The target was a bacterial chemoreceptor zinc-binding domain-containing protein.

Target sequence: MTSINSSLEPEIQRLREVRHGFLRLHKALLDAERETYEQHFGKIQTNGDFFQLVISHEWFDWLRPMSQFIVQVDELLDDKDAIAASQIDDLIQQAKKLLKASEEGAPAEQRYDQAIQRSPDIAFMHAALLNSLK

Starting nanobody, numbered sequentially along the chain: QVQLVESGGGLVQPGGSLRLSCAASGRSATSIPLNWVRQPPGKGLEWVSGINSDGSSKTYADSVEGRFTIIRDNDKKMVYLQMTSLKTEDTAVYYCAKGFLNEDYIALSYEGQGTQVTVSS

Folding the sequences together gives this model.
């Protein structure tokens, strides 16, 4: 029986590269948000305290869709023999939505825009991800 | 998609024990990391414990280490949280969550109704 996965290998590889870029971007955004959190609320004492804040504190809520996206991609790639092309396309469209940054957009888009403006590394990762989604 | 259903909550006295269950279903139910998170009354979510896909790596929040044990049975597609030496501070709704919580990245997703644990004398 012919695997449907073999005809989709280029699209799956593209998704792996997007996933990798989002992992790096998400890590950089968490580090940047930790820094701004500490400027407003005081030092985070341990990595355990930080992990709890990321889950629970509204300061980090805008990053949750990116976390959910990464989990969704991991679930899809784990069962690659059952992947449908429409699932990959849906995730690529979601990735494009997550990369919207705007000074006057939705609150998450504004927060993302500010992070890009404050960090050359984040700006570079953002641009690289946009190129991988073309 | 992996679907998660929590059960096993109840009323227990301080010092008591309780075992929570998370039934996982779907094609990837045995291949993704799973976690317990909880929401105490009037407070935000708190991560409790995590376990990798084959059960070889288990992690715990400082507040529960030594008292709670996470257990995975991939044959039954179940994850459990064995709770002992319960304290009133453990009162919360407990949720099972998909994803990763480690030094490299934090990505969790949960959808269930949760299961209520109440610790009171």
């Amino acid at each position: 029986m012919t695997s449907i996965n073999s005809s989709l290998e280029p699209e799956i590889q593209r998704l792996r590269e997007v996933r990798h870029g989002f992992l790096r971007l998400h890590k950089a955004l968490l580090d940047a948000e930790r820094e701004t959190y500490e400027q407003h609320f005081g030092k985070i004492q341990t990595n355990g305290d930080f992990f709890q804040l990321v889950i629970s504190h509204e300061w980090f809520d805008w990053l949750r869709p990116m976390s959910q996206f990464i989990v969704q991609v991991d679930e899809l790639l784990d069962d690659k023999d059952a992947i449908a092309a429409s699932q990959i396309d849906d995730l690529i469209q979601q990735a494009k939505k997550l990369l919207k940054a705007s000074e006057e957009g939705a609150p998450a888009e504004q927060r993302y825009d500010q992070a890009i403006q404050r960090s050359p590394d984040i700006a570079f990762m953002h641009a690289a991800l946009l190129n991988s989604l073309k | 998609q992996v679907q998660l259903v929590e059960s096993g909550g109840g009323l227990v006295q301080p010092g008591g024990s309780l075992r929570l269950s998370c039934a996982a279903s779907g094609r990837s139910a045995t291949s993704i990391p799973l976690n317990w998170v909880r929401q105490p009354p009037g407070k935000g979510l708190e991560w409790v414990s995590g376990i990798n896909s084959d059960g070889s790596s288990k992690t715990y929040a400082d507040s529960v280490e030594g008292r709670f044990t996470i257990i995975r049975d991939n044959d039954k597609k179940m994850v459990y949280l064995q709770m002992t030496s319960l304290k009133t501070e453990d009162t919360a709704v407990y949720y099972c969550a998909k994803g990763f919580l480690n030094e490299d990245y934090i990505a969790l997703s949960y959808e269930g109704q949760g299961t209520q644990v109440t610790v009171s004398s």

None of these binders was made or assayed, so every structure and outcome here is a prediction.

## Mutant 1: S28R and I106S

The first mutant combined S28R with I106S, and it ranked worse than the starting nanobody, which remained the parent sequence. The binder's Ser28 had only grazed the target, but Ile106 had nestled among target Leu30, Phe50, Phe51 and Val54. Serine probably covered that hydrophobic patch poorly, although the mutant could not be placed reliably and either mutation might have contributed.

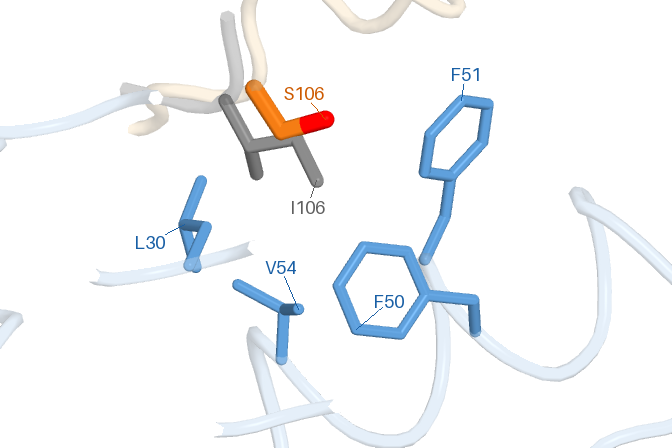
I106S is shown beside target Leu30, Phe50, Phe51 and Val54, with the old side chain gray, the new one orange and target residues blue. Each close-up shows one of several predicted models, with close polar atoms joined by dashes; some don't hold up in repeat predictions, and the text doesn't count them.

## Mutant 2: K98Y and E103D

Pairing K98Y with E103D lowered the predicted affinity. The binder's Lys98 had lain against target Val71 and formed a salt bridge with Glu75, while binder Glu103 hardly met the target. Tyrosine cannot supply that positive charge, a plausible cost, but there was no trustworthy model of the new contacts.

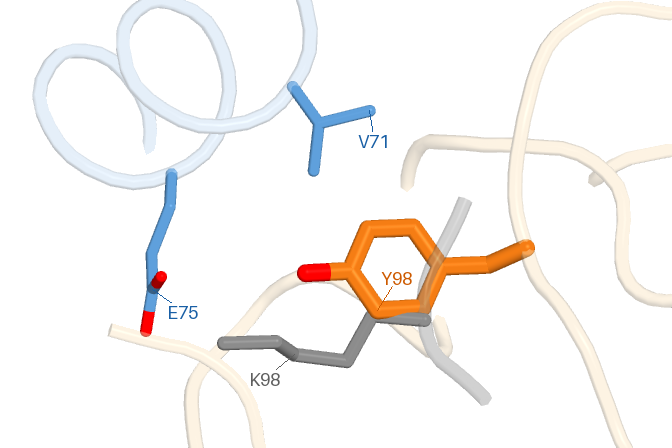
K98Y is shown with target Val71 and Glu75.

## Mutant 3: F100Y and S109N

With F100Y and S109N, the ranking stayed about the same, and neither was kept. Either ring at binder position 100 merely brushed target Asp74. Asn109 retained serine's contact with target Val71 but lost Gln68. Elsewhere, binder Ile32 reached target Glu75 and binder Glu103 hydrogen-bonded to target Asn47, with no net benefit.

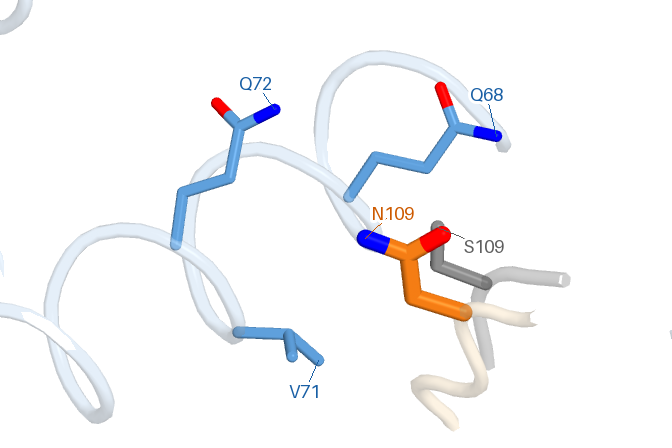
S109N appears beside target Gln68, Val71 and Gln72.

## Mutant 4: I106N and L108Y

Next came I106N with L108Y, predicted to bind about as tightly as the parent sequence, which stayed in place. Asn106 left the hydrophobic patch and hydrogen-bonded to target His26. Where Leu108 had contacted target Ile55, Tyr108 also covered Phe51, Val54 and Ser67. The larger ring seemed to take over part of isoleucine's job, which may explain why a polar residue at 106 was tolerated here.

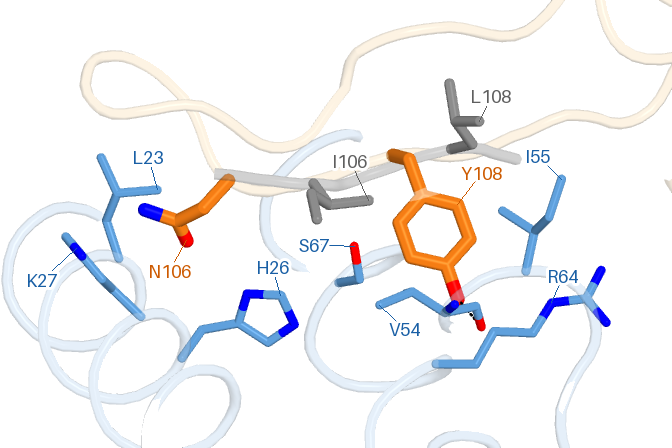
I106N and L108Y are drawn with target residues including His26, Lys27, Val54, Ile55 and Ser67.

## Mutant 5: A107V and S109D

Predicted affinity increased with A107V and S109D, and this mutant became the parent sequence. Ala107 had touched target Ser67; the branched valine reached Ile70 as well, plausibly burying more hydrophobic surface. Asp109 kept serine's neighbors, target Gln68 and Val71. Binder Phe100, Tyr105 and Tyr110 also gained contacts with target Leu23, Lys27 and Arg64, respectively, so the benefit may have been spread along the loop.

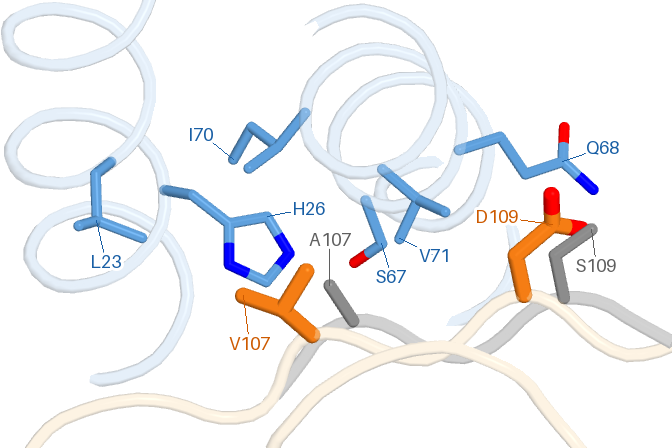
A107V and S109D are shown near target Ser67, Gln68, Ile70 and Val71.

## Mutant 6: D104E and Y105H

The calculation favored D104E with Y105H, and both were carried forward. Before and after, binder residue 104 rested against target Lys27, and residue 105 against Leu23 and Lys27. The longer glutamate might have approached the positive lysine more comfortably, but the unchanged contacts did not explain the gain.

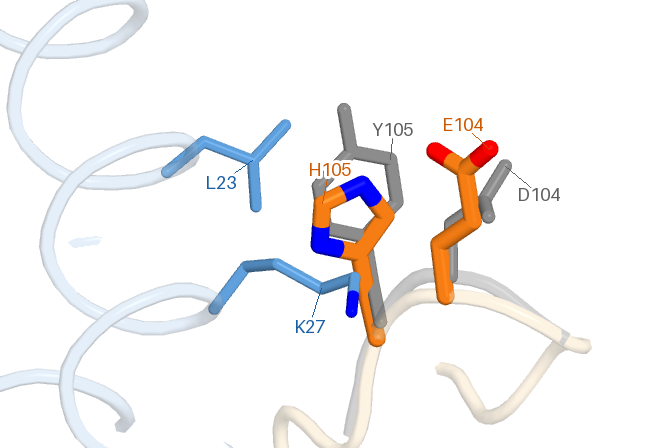
D104E and Y105H appear with target Leu23 and Lys27.

## Mutant 7: S28D and V107A

The mutant carrying S28D and V107A ranked far worse and yielded no dependable structure. In the parent sequence, Ser28 now hydrogen-bonded to target Asp78 and the backbone of Glu75, an acidic neighborhood likely to repel aspartate. Shrinking Val107 presumably also gave up its contact with target Ile70. The two effects could not be separated.

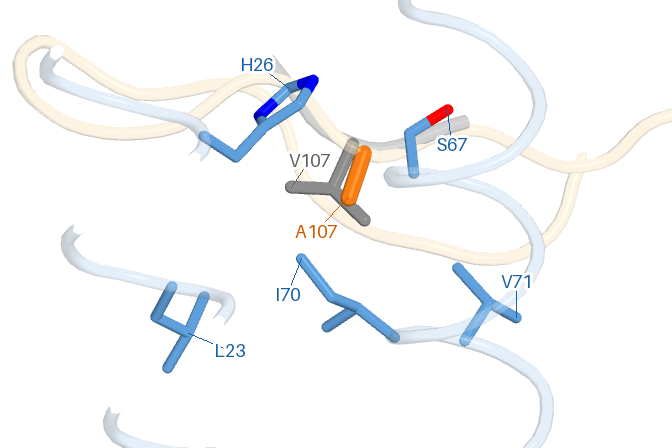
V107A is drawn near target Ser67, Ile70 and Val71.

## Mutant 8: S31V and L108N

Predicted affinity decreased sharply with S31V and L108N. Val31 still touched target Asp78 but could not make serine's hydrogen bond, and Asn108 set a polar amide against the hydrophobic target Ile55, where leucine had been. Either mismatch could have mattered. The whole binder also shifted, losing contacts that included Glu104 with target Lys27 and Val107 with target Ile70.

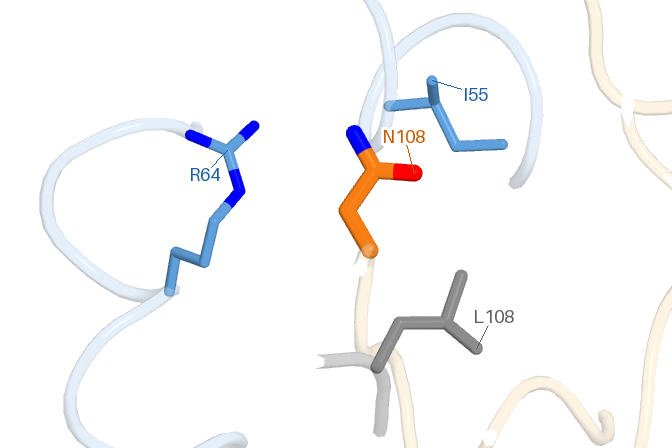
L108N is shown beside target Ile55 and Arg64.

## Mutant 9: F100N and I106L

With F100N and I106L, the nanobody was predicted to bind far more weakly. Leu106 preserved isoleucine's contacts with target Leu30, Phe51 and Val54, and added Phe50. Asn100, however, lost phenylalanine's hold on target Leu23, and binder Tyr110 came away from target Arg64. That pointed toward the missing aromatic ring, though leucine's different shape could not be ruled out.

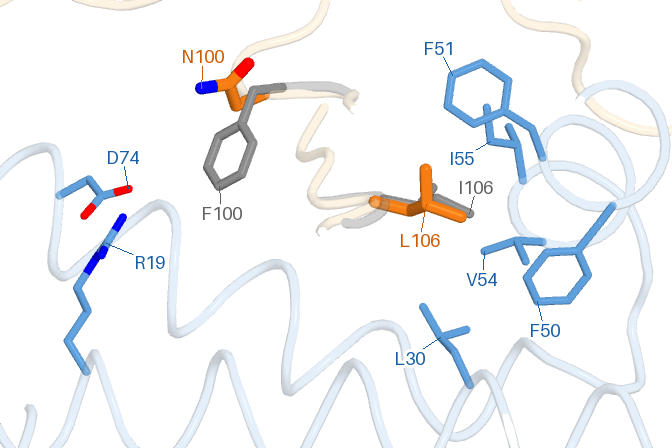
F100N and I106L appear with target residues including Leu30, Phe50, Phe51, Val54 and Asp74.

## Mutant 10: H105N and D109S

Combining H105N with D109S left predicted affinity about level, so the parent sequence stood. Asn105 stayed against target Leu23 but lost Lys27, while Ser109 met target Gln68 and Val71 just as aspartate had. This hinted that a negative charge at 109 was dispensable, and that valine may have mattered more in mutant 5.

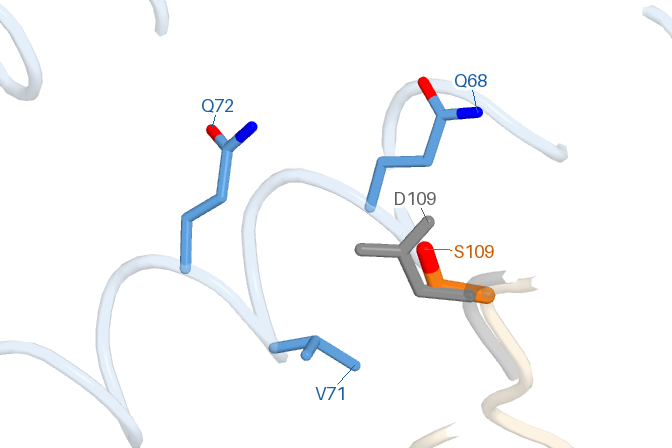
D109S is drawn with target Gln68, Val71 and Gln72.

## Mutant 11: E103D

On its own, E103D ranked about the same and was set aside. Binder Glu103 had only skimmed target Phe51, and the shorter aspartate found no lasting partner, so there was apparently little to lose. That made K98Y the likelier cause of mutant 2's decline, although the parent sequence had since changed.

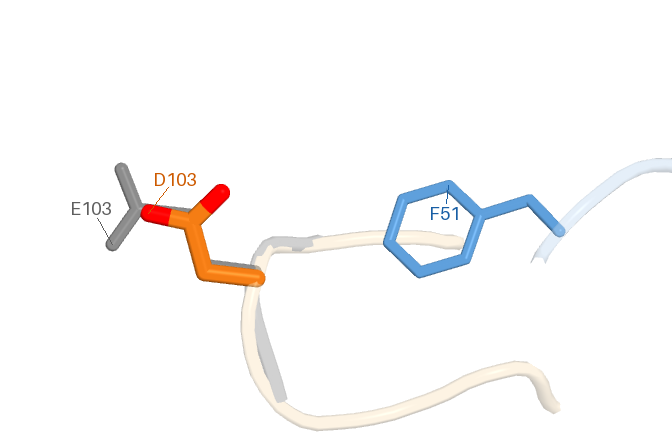
E103D is shown next to target Phe51.

## Mutant 12: L101R

The single mutation L101R gave a far higher predicted affinity and entered the parent sequence. Leu101 had made only glancing contact with target Ile55, whereas Arg101 lay against Phe51. Arginine's flat, positive end suits an aromatic ring, so a cation–π interaction was one possible reason.

The surroundings adjusted too. Binder His105 gained a hydrogen bond to target His26, and binder Leu45 replaced Trp47 against target Ile55, while binder Glu104 and Ile106 let go of target Lys27 and Leu30, respectively. The gain belonged to one mutation, but perhaps to several contacts.

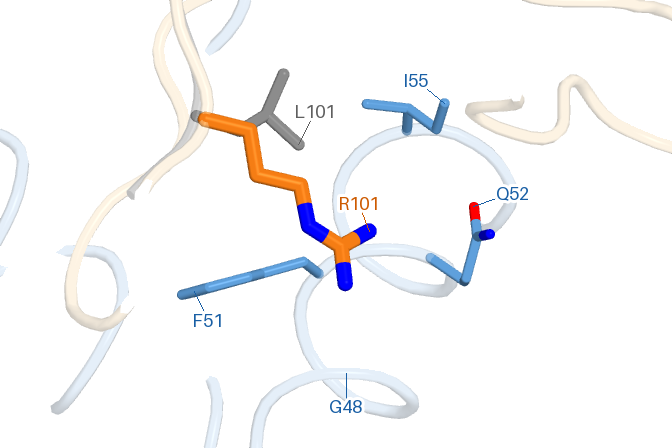
L101R appears among target Gly48, Phe51, Gln52 and Ile55.

## Mutant 13: R27E

Reversing a charge with R27E left the ranking essentially unchanged, and arginine was retained. Binder Arg27 had touched target Ala82 and formed a salt bridge with Asp79. Glutamate instead sat near the like charges of target Asp79 and Asp81, and binder Ser31 lost its hydrogen bond to target Asp78. These contacts did not explain the tolerance, though water may have screened the charges.

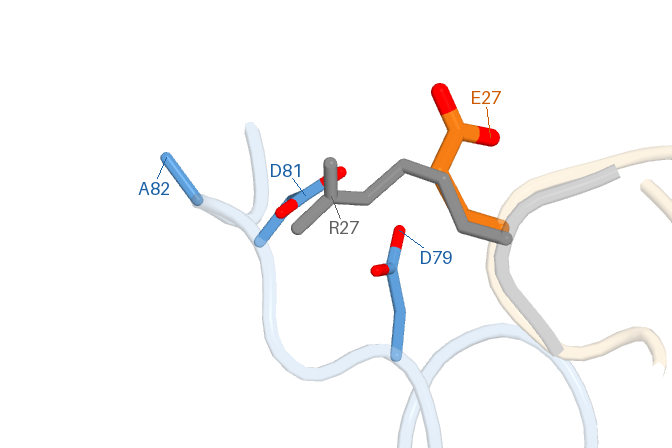
R27E is shown with target Asp79, Asp81 and Ala82.

## Mutant 14: R27Y

At the same position, R27Y was neither favored nor disfavored by the calculation, and was not adopted. Tyrosine leaned on target Asp79 without a salt bridge, and binder Ser28 lost its hydrogen bond to the target's Glu75 backbone. With positive, negative and aromatic residues ranking alike, the Arg27 salt bridge seemed to contribute little.

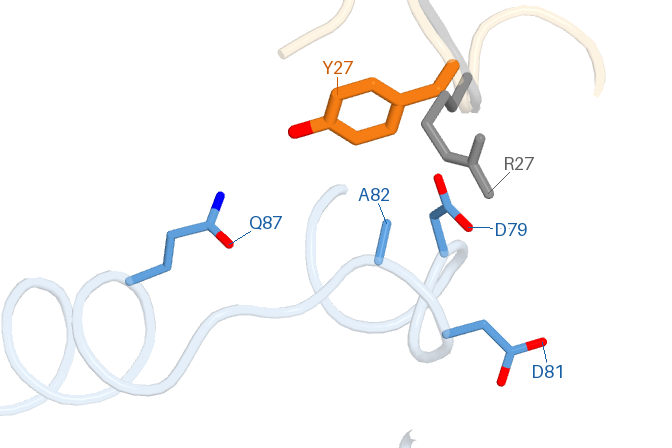
R27Y is drawn beside target Asp79, Asp81, Ala82 and Gln87.

## Mutant 15: L108D

L108D was strongly disfavored by the calculation. Binder Leu108 had only light contact with target Ile55, Ser67, Gln68 and Val71, yet the mutant had no reliably modelled binding arrangement. Taking a charged group out of water in this partly hydrophobic setting was probably costly. That reading fit the earlier pairs, in which tyrosine was tolerated and asparagine accompanied a large loss.

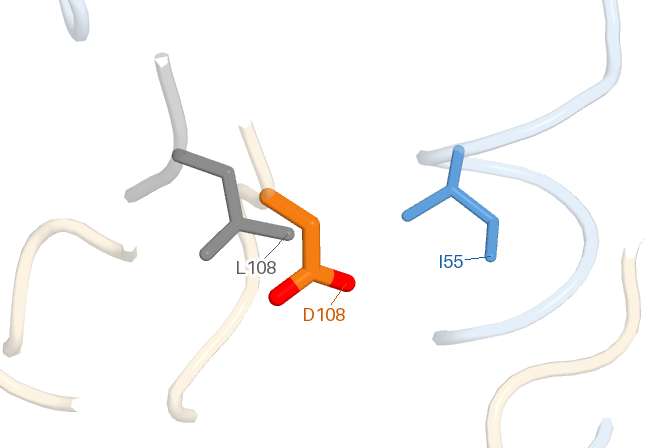
L108D appears next to target Ile55.

## Mutant 16: S31R

The S31R mutant was predicted to bind about as well as the parent sequence, which kept its serine. Ser31 had hydrogen-bonded to target Asp78; arginine formed a salt bridge with that residue and a hydrogen bond to its backbone. The cost of desolvating and ordering a long side chain may have cancelled any benefit.

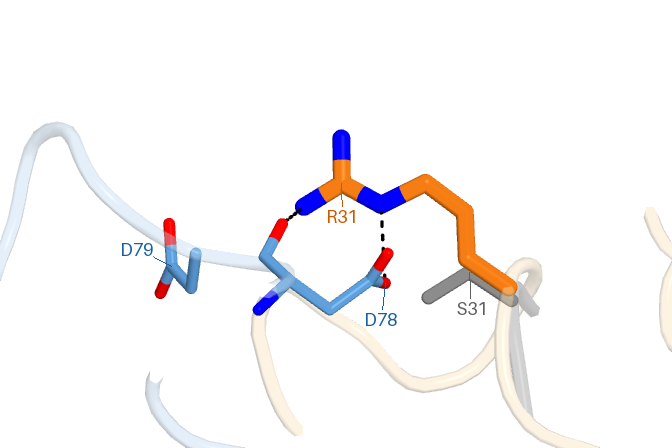
S31R is shown with target Asp78 and Asp79.

## Mutant 17: R101Y and D109K

Together, R101Y and D109K ranked worse. Tyr101 still met target Phe51, and Lys109 added target Gln72 to Gln68 and Val71, but binder His105 no longer nestled against target His26. Losing the positive charge beside Phe51 could have hurt, as could placing one at 109; the pair did not distinguish them.

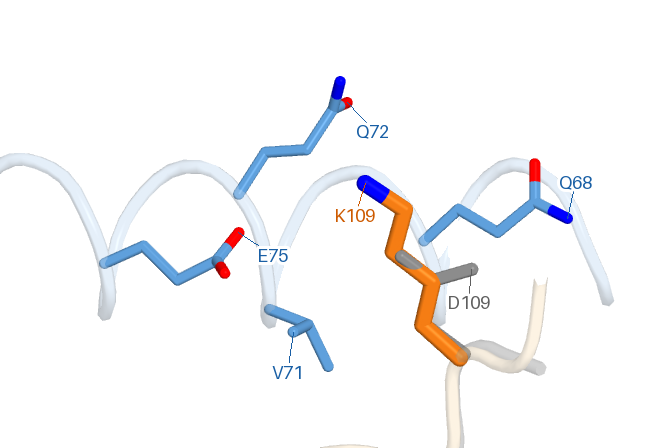
D109K is drawn with target Gln68, Val71, Gln72 and Glu75.

## Mutant 18: I32H and H105M

Predicted affinity held roughly steady with I32H and H105M, and neither was carried forward. His32 sat more closely against target Glu75 than isoleucine had, while Met105 kept target Lys27 but lost Leu23 and His26. Binder Ile106 and Leu108 settled against target Ile55, while binder Ser28 and Ser31 lost hydrogen bonds. Gains and losses may have balanced.

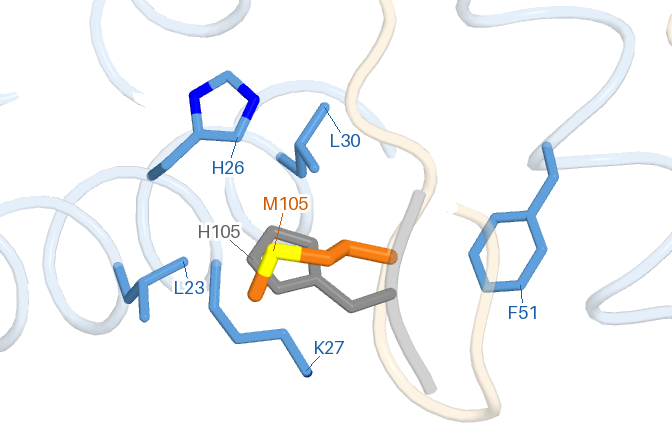
H105M appears near target Leu23, His26 and Lys27.

## What this target wanted from a binder

The best design overall was mutant 12, which ranked far better than the start and carried L101R, D104E, Y105H, A107V and S109D.

Final sequence: QVQLVESGGGLVQPGGSLRLSCAASGRSATSIPLNWVRQPPGKGLEWVSGINSDGSSKTYADSVEGRFTIIRDNDKKMVYLQMTSLKTEDTAVYYCAKGFRNEEHIVLDYEGQGTQVTVSS

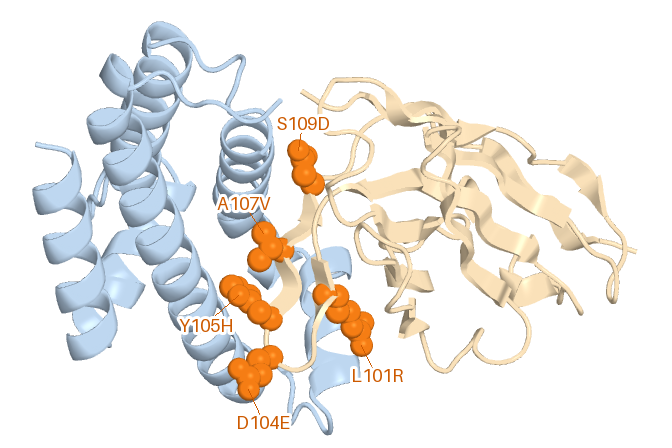
The whole final complex is shown with the target pale blue, the binder pale orange and side chains that differ from the start as orange spheres.

Its confidently modelled interface rested mainly on binder residues 98 to 110, supported by Leu45 and Trp47. The predictions most clearly favored arginine at 101, against target Phe51. With less certainty, since the mutations came in pairs, they favored lysine at 98 for target Glu75, an aromatic ring at 100 for target Leu23, and valine at 107 for target Ile70. Target Phe51 and Val54 appeared to want hydrophobic cover, from binder Ile106 or alternatively Tyr108. Binder Glu104 and His105 were favored together, although histidine was replaceable in other pairs.

The predictions argued most directly against aspartate at binder position 108, where a large, mostly nonpolar residue looked safest. Binder Asp28, Val31, Asn100, Asn108 and Lys109 each appeared in disfavored pairs and deserved caution. Positions 27 and 103 tolerated the single mutations tried, and position 31 accepted either serine or arginine as a hydrogen-bond donor. Adding or removing salt bridges to target Asp78 and Asp79 made little difference to predicted affinity; the gains came from changes in the binder's long loop, where it met the target's helices.